The target was a protein from Zoogloeaceae annotated as a uracil-DNA glycosylase, possibly a single domain of it. Its site spanned strands, a helix and loops, mixing hydrophobic and charged side chains. The binder was an antibody Fv.

Target sequence: MTNQDTAHAPDCKACAHYYITHDPTFPYGCRRLGFKTRRQPAQDVLASSGLPCMMFEPKGRRAGGRSGGG

Starting design: VH: EVQLVQSGAEVKKPGESLKISCKGSGYNFAGHLIGWVRQMPGKGLEWMGIIYPESSSIRYSPSFQGQVTISADKSISTAYLQWSSLKASDTAMYYCARTSLASLAIDFWGQGTLVTVSS VL: DIQMTQSPSSLSASVGDRVTITCRASQSISNSLNWYQQKPGKAPKLLIYAASNLQSGVPSRFSGSGSGTDFTLTISSLQPEDFATYYCQQVYNPPFTFGQGTKVEVK

Predicted starting complex, target first:
């Protein structure tokens, strides 16, 4: 993932609005933006607008939750 | 320069079909959201729905779901709004609306297409 | 659906006045609010995005503030070209609803 759009792009996997679609051509999605994408939605946002996503909302907890090993 | 140019005014009768268009130029059309906004005579703005032409992802306002079809042809940089059977209550100005992926703000508007439906 | 209520529905003002328009959301929308200006016979124009960010080319006498449910558009010194109708729009959850509008008229 090496395009000029990676500067300050939020991590969509940590966003409450991110989901995996059932479309093999457009496997990623963002519920707030209402679209499916070939790559992480934040990359399309940066590429089209030149700005990082302003709609990010963190999930209620980070992936993995509480575990005995970190 | 970014431009959104809409098709011309329409005068129709109830029950007729209609497809109006919005051609974008001066930017990467497929990579921006295009929405549609209705303004009935003397009334405020109503958000109708939005399309991402790159993936043909569409979202409708519940008020317009099943009433209109939003589509796009990215090969000619054109978005469409269409009705299979117009009603007199569809009389309004219709704007296409380029919507920022970063903020969901409508940063460019078409000039509007006046649709008049009367018996 | 999130309802957006603008206040006032209309106001009369003179050139040079400070004008304040408010927009209230029926639930928290964080900072996901945009402001537009519309003059008769013309398409709307974006003024403010994400509650407080001034759109390029918009005069600095316009400003936006607020978060959550209560938002304000301020014109610090009204100019003749500012007589228009103003709309807020929430973009937190679809449908991305507009307020009913505020008409700013010459006194």
């Amino acid at each position: 993932m090496t395009n000029q759009d990676t500067a300050h792009a939020p991590d969509c996997k940590a966003c409450a609005h991110y989901y995996i679609t059932h479309d093999p051509t457009f496997p990623y999605g963002c519920r707030r933006l209402g679209f499916k994408t070939r790559r992480q939605p934040a990359q399309d946002v940066l590429a089209s607008s030149g700005l990082p996503c302003m709609m990010f909302e963190p999930k209620g907890r980070r992936a993995g939750g509480r575990s005995g090993g970190g | 320069e970014v431009q959104l140019v809409q098709s011309g005014a329409e005068v129709k009768k109830p029950g007729e079909s209609l497809k109006i268009s919005c051609k974008g130029s001066g930017y990467n059309f497929a990579g921006h959201l295009i929405g549609w906004v209705r303004q009935m005579p003397g009334k405020g703005l109503e958000w109708m729905g939005i399309i991402y032409p790159e993936s043909s992802s569409i979202r409708y306002s519940p008020s317009f779901q099943g009433q209109v079809t939003i589509s796009a042809d990215k090969s000619i940089s054109t978005a469409y709004l269409q009705w299979s059977s117009l009603k007199a209550s569809d009389t309004a100005m219709y704007y296409c609306a380029r919507t920022s992926l970063a903020s969901l703000a409508i940063d460019f508007w078409g000039q509007g297409t006046l649709v008049t439906v009367s018996s | 659906d999130i309802q957006m209520t603008q206040s006032p529905s209309s106001l009369s003002a003179s050139v040079g006045d400070r004008v304040t328009i408010t927009c209230r959301a029926s639930q928290s929308i964080s900072n996901s609010l945009n402001w537009y200006q519309q003059k008769p016979g013309k398409a709307p124009k974006l003024l403010i995005y994400a509650a407080s960010n001034l759109q390029s080319g918009v005069p600095s006498r316009f400003s936006g503030s607020g978060s959550g449910t209560d938002f304000t558009l301020t014109i610090s010194s009204l100019q003749p070209e500012d007589f228009a109708t103003y709309y807020c729009q929430q973009v937190y959850n679809p449908p991305f609803t507009f307020g009913q509008g505020t008409k700013v008229e010459v006194k």

All structures were predicted, and every binding outcome was computed from them, not measured. Each mutant was compared with the parent, the best design up to that point. Binder residues are marked VH or VL, and unmarked residues are the target's. Numbering runs sequentially along each chain, not by an antibody scheme.

## Mutant 1: VH 52 and VL 53

VH Tyr52→His was paired with VL Asn53→Ile. The tyrosine lay against Phe35 and hydrogen-bonded to Asp44, while the asparagine grazed Met54. The pair was predicted to be binding-neutral, and the parent stayed. Histidine kept the Phe35 contact but not the bond, suggesting that the bond was dispensable. Isoleucine made no lasting contact.

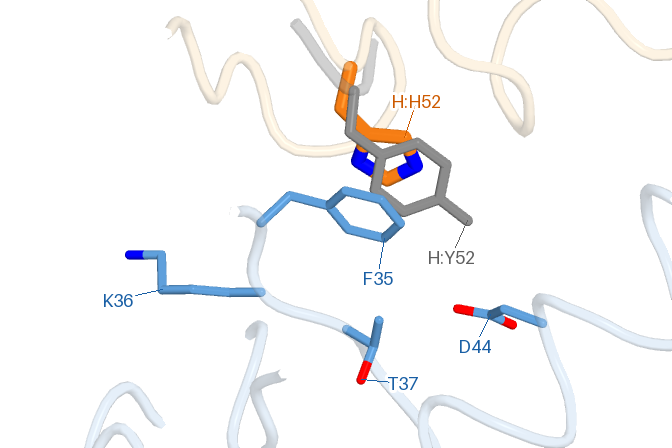
VH Tyr52→His near Phe35 and Asp44, with the old side chain gray, the new one orange and target residues blue. Here and below, any dashes link polar atoms that lie close in one sampled model; the text goes by what most predictions agree on, which may be fewer bonds.

## Mutant 2: VH 57

VH Ser57→Thr altered a residue that touched Phe35 and hydrogen-bonded to the Lys36 backbone. The mutant was predicted to engage the target about as tightly as the parent and was set aside. Both contacts survived, probably because threonine retains the hydroxyl and adds only a methyl group.

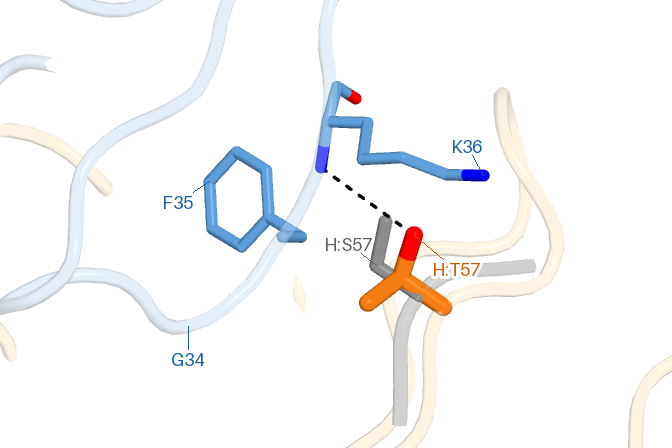
VH Ser57→Thr beside Gly34, Phe35 and Lys36.

## Mutant 3: VH 52 and VL 32

VH Tyr52→Asn removed the ring on Phe35, and VL Ser32→Tyr replaced a hydrogen-bond partner of Arg32. The modelled interaction was weaker than the parent's, and the swaps were dropped. No reliable complex emerged, so lost packing and added bulk remained equally untested explanations.

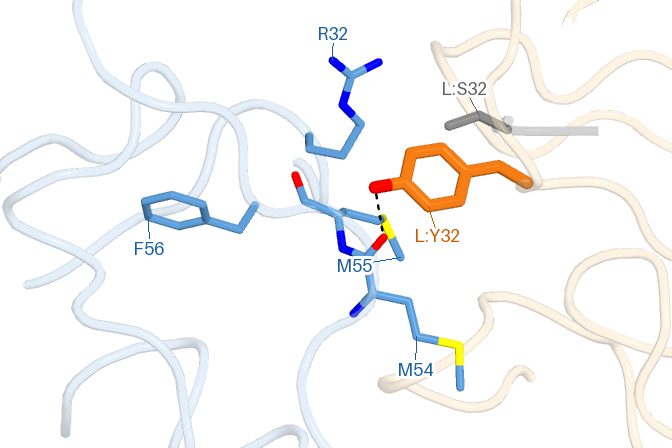
VL Ser32→Tyr near Arg32, Met54 and Met55.

## Mutant 4: VH 52 and 55

VH Tyr52→Leu came with VH Ser55→Pro, at a serine that touched Phe26 and Lys36 and bonded to the latter's backbone. Predicted binding hardly changed, and the parent stood. Leucine still covered Phe35 and proline met Phe26, though the bonds to Asp44 and Lys36 vanished, including that from VH Ser57. Nonpolar contact apparently sufficed here.

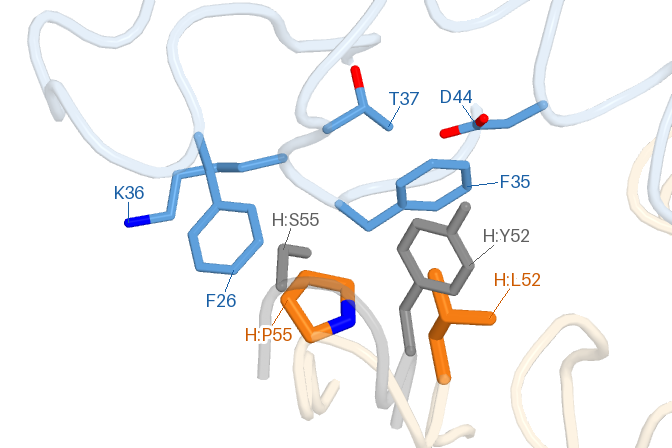
VH Ser55→Pro and VH Tyr52→Leu near Phe26, Phe35, Lys36 and Asp44.

## Mutant 5: VH 59

VH Arg59→Asn shortened a side chain that only brushed Arg31 and Gly34. The mutant was expected to bind as tightly as the parent and was not kept. Asparagine had no steady partner, while VL Tyr49 gained contact with Leu51. The arginine seemed to contribute little.

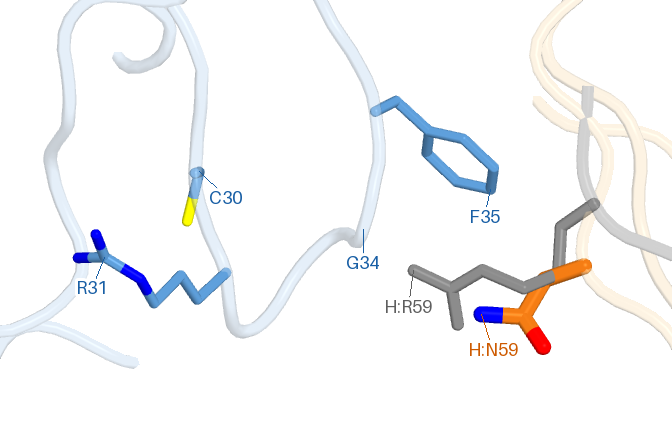
VH Arg59→Asn near Arg31 and Gly34.

## Mutant 6: VH 58 and VL 92

VH Ile58→Pro, at a position without steady target contact, accompanied VL Tyr92→Phe. The tyrosine rested on Arg32 and Glu57, bonding to the former through its own backbone and also to the latter. The computed interaction roughly matched that of the parent, which remained. Phenylalanine held Arg32 but lost Glu57, so the hydroxyl appeared unnecessary. Proline stayed off the target, and neighboring VH Ser57 lost its contacts.

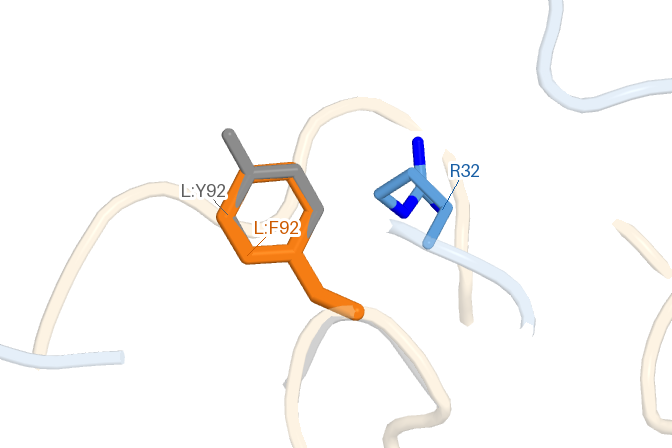
VL Tyr92→Phe beside Arg32, with the old binder superimposed on the new pose.

## Mutant 7: VH 55 and 59

VH Ser55→Asp and VH Arg59→Glu placed acids where the parent met Phe26 and Lys36 and skimmed Arg31 and Gly34. The pair was predicted to hinder binding and was discarded. No dependable pose was found. Crowding negative charge around VH Glu54 may have been unfavorable, despite the target's basic residues nearby.

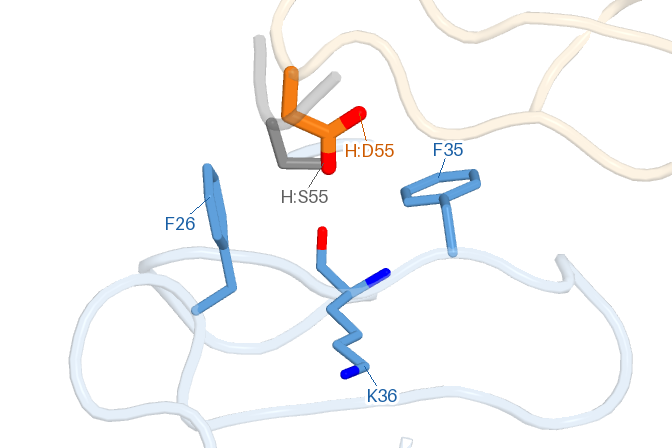
VH Ser55→Asp near Phe26, Phe35 and Lys36.

## Mutant 8: VH 55

VH Ser55→Gly removed the side chain beside Phe26 and Lys36. Modelled binding was about as tight as before, leaving the parent in place. Glycine made no steady contact, and VH Leu101 lost touch with Phe35. As with proline, the serine's hydrogen bond appeared expendable.

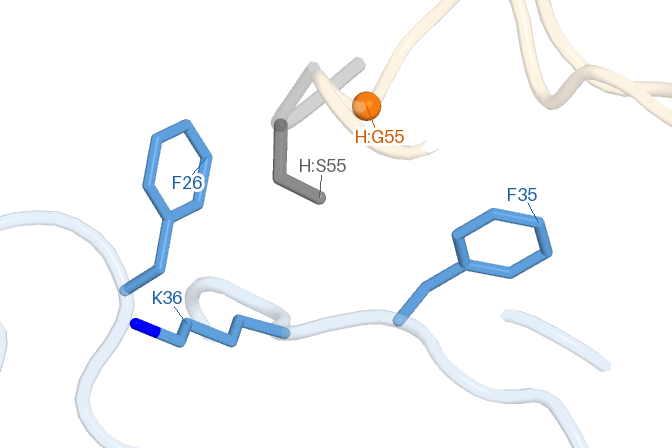
VH Ser55→Gly near Phe26 and Lys36.

## Mutant 9: VH 54 and 102

VH Glu54→Asp was combined with VH Ala102→Tyr. The glutamate grazed Phe26 and Arg38, while the alanine touched Leu51 and shared a backbone hydrogen bond with Met54. The predicted interaction was stronger, and this mutant became the parent.

Tyrosine gave up that bond but spread across Val45, Leu51, Pro52 and Met54. Aspartate formed a salt bridge with Arg38, although it lay near the like-charged Asp44, and VH Lys74 approached Arg38. Broader hydrophobic burial and the ion pair could each have helped.

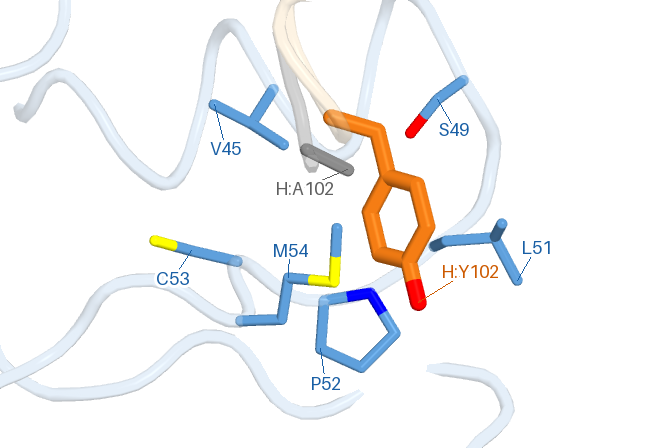
VH Ala102→Tyr among Val45, Leu51, Pro52 and Met54.

## Mutant 10: VH 57 and 102

VH Ser57→Asp charged the position beside Phe35 and Lys36, while VH Tyr102→Ala withdrew the ring from the patch around Leu51. The swaps were predicted to impair binding and were rejected. Without a trustworthy pose, the cost could not be divided between the new charge and the missing ring.

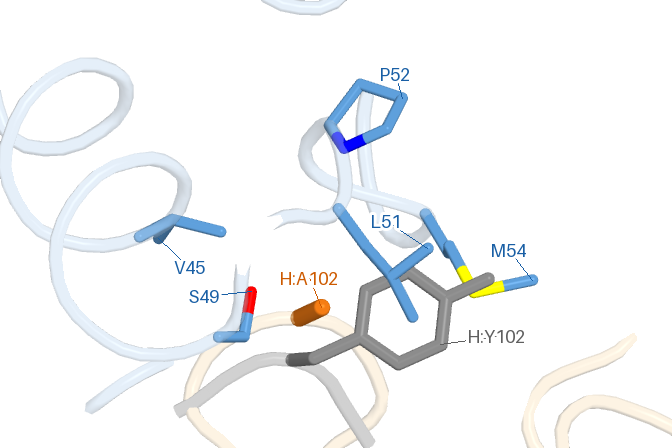
VH Tyr102→Ala near Val45, Leu51, Pro52 and Met54.

## Mutant 11: VL 96

VL Phe96→Ala removed a ring in slight contact with Arg32 and Leu33. The mutant was computed to bind about as tightly as the parent, which was retained. Alanine fell short of the target, suggesting that the ring had been peripheral.

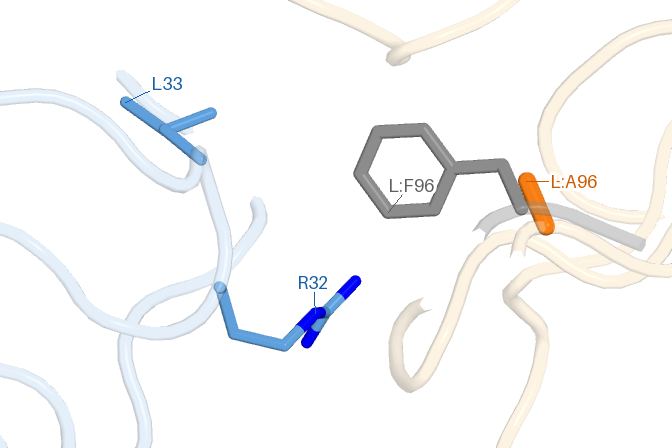
VL Phe96→Ala near Arg32 and Leu33.

## Mutant 12: VH 101 and VL 92

VH Leu101→Trp enlarged a residue nestled against Phe35, Asp44 and Val45, and VL Tyr92→His changed the ring on Arg32. The predicted interaction was far weaker, and neither swap survived. The complex could not be placed reliably. Tryptophan may have overfilled the leucine's space, though histidine could have shared the blame.

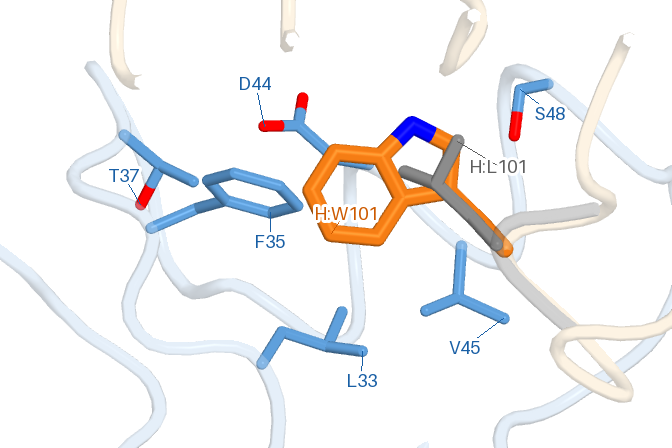
VH Leu101→Trp near Phe35, Asp44 and Val45.

## Mutant 13: VL 32

VL Ser32→Ala deleted a hydroxyl that bonded to Arg32. The swap was neutral in predicted binding and was not adopted. Alanine only brushed the arginine, which presumably remained well held by the backbones of VL Val91 and VL Tyr92.

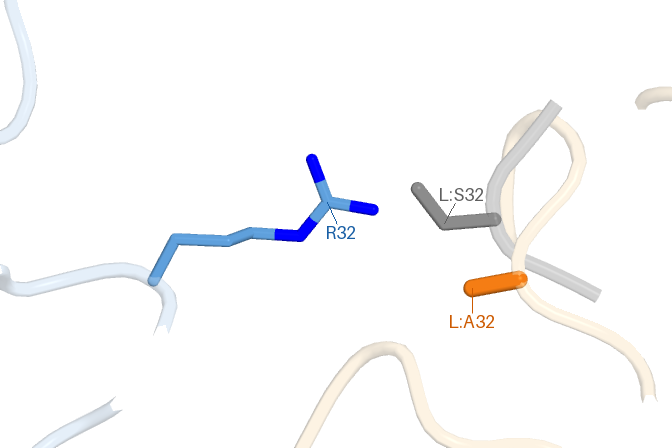
VL Ser32→Ala beside Arg32.

## Mutant 14: VL 94

VL Pro94→Arg replaced a residue that scarcely reached Arg31 and Arg32. The mutant was predicted to engage the target far more tightly and became the parent.

The new arginine hydrogen-bonded to the backbones of both residues. Unlike proline, it can donate bonds to carbonyl oxygens, which probably explained its success beside two positive side chains. Elsewhere, VH His32 lost its bond to the Ser48 backbone, and VH Asp54 no longer lay close to Asp44.

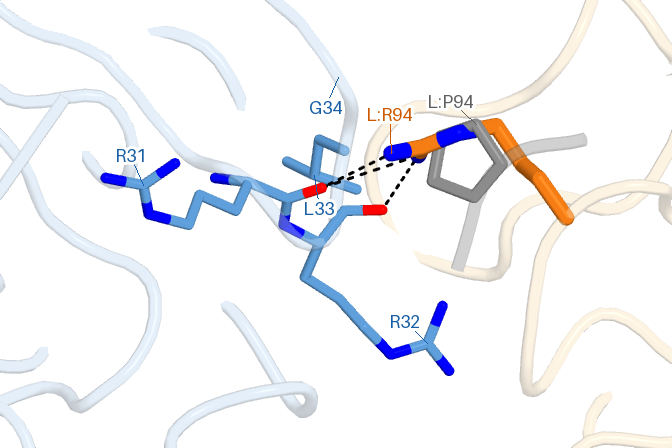
VL Pro94→Arg beside Arg31, Arg32, Leu33 and Gly34.

## Mutant 15: VH 57

VH Ser57→Trp put a large ring in place of the hydroxyl bonded to the Lys36 backbone. The modelled interaction was weaker, so the parent stayed. Tryptophan lay along Gly34, Phe35 and Lys36 without that bond, and VH Arg59 lost contact with Gly34. Since the bond had been lost harmlessly before, bulk was the likelier problem.

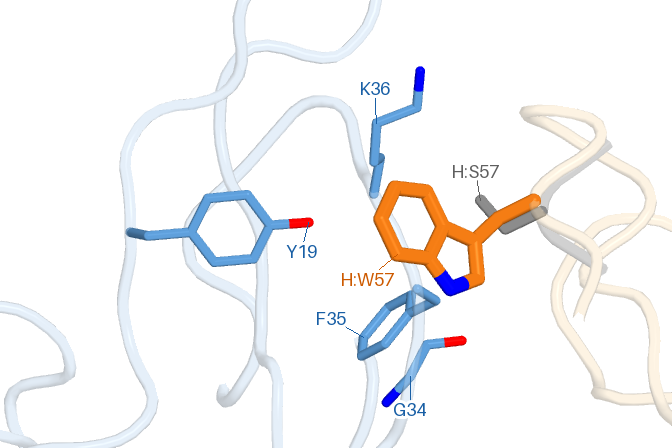
VH Ser57→Trp along Gly34, Phe35 and Lys36.

## Mutant 16: VH 102 and 103

VH Tyr102→Val was joined by VH Ser103→Leu. In this parent, the tyrosine covered Val45, Ser49, Leu51, Pro52 and Met54, and the serine skimmed Met54 and Met55. The pair was predicted to hinder binding severely and was dropped. Valine missed Pro52, and leucine settled on Met54 while VL Ala50 lost contact with it. Reduced coverage or crowding at Met54 may have been responsible.

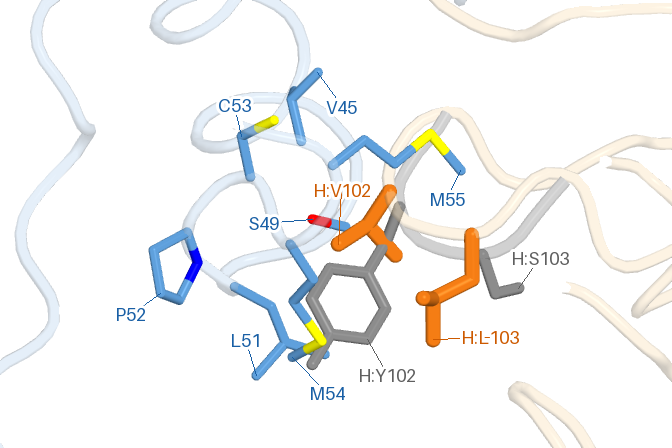
VH Tyr102→Val and VH Ser103→Leu near Leu51, Pro52, Met54 and Met55.

## Mutant 17: VH 33

VH Leu33→Phe enlarged a side chain that, in this parent, only grazed the target's own Leu33. The mutant was predicted to bind more tightly and was kept. The ring packed against both Leu33 and Phe35, probably filling a hydrophobic gap, and VH His32 regained its bond to the Ser48 backbone.

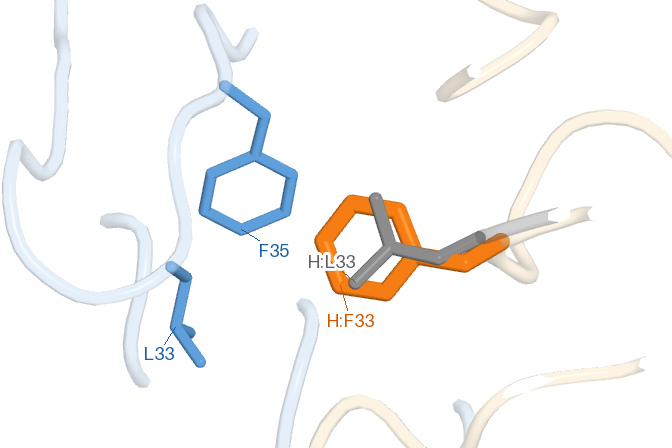
VH Leu33→Phe beside the target's Leu33 and Phe35.

## What the target wanted

The best design carried VH Leu33→Phe, VH Glu54→Asp, VH Ala102→Tyr and VL Pro94→Arg. It had a confidently modelled interface and was predicted to bind far better than the starting Fv.

Final design: VH: EVQLVQSGAEVKKPGESLKISCKGSGYNFAGHFIGWVRQMPGKGLEWMGIIYPDSSSIRYSPSFQGQVTISADKSISTAYLQWSSLKASDTAMYYCARTSLYSLAIDFWGQGTLVTVSS VL: DIQMTQSPSSLSASVGDRVTITCRASQSISNSLNWYQQKPGKAPKLLIYAASNLQSGVPSRFSGSGSGTDFTLTISSLQPEDFATYYCQQVYNRPFTFGQGTKVEVK

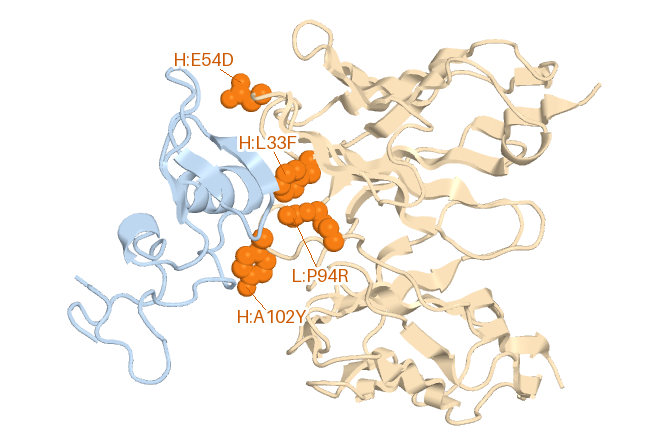
The final complex, with the target pale blue, the binder pale orange and side chains differing from the start as orange spheres.

The predictions favored covering two hydrophobic patches. Leu33 and Phe35 suited an aromatic residue at VH 33, flanked by a ring or leucine at VH 52 and leucines at VH 101 and 104. The patch from Val45 to Met54 appeared to suit tyrosine at VH 102, although that position was never changed alone.

Among polar contacts, the predictions most clearly favored arginine at VL 94, bonding to the backbone of Arg31 and Arg32. The backbones of VL 91 and 92 also held Arg32, and aspartate at VH 54 paired with Arg38. The hydroxyls at VH 52, VH 55, VL 32 and VL 92 seemed optional.

The predictions favored keeping VH 57 small and avoiding tryptophan there. On the less certain evidence of paired swaps, they also argued against acids at VH 55, 57 and 59, extra bulk at VH 101, VH 103 or VL 32, asparagine at VH 52, histidine at VL 92 and a smaller residue at VH 102.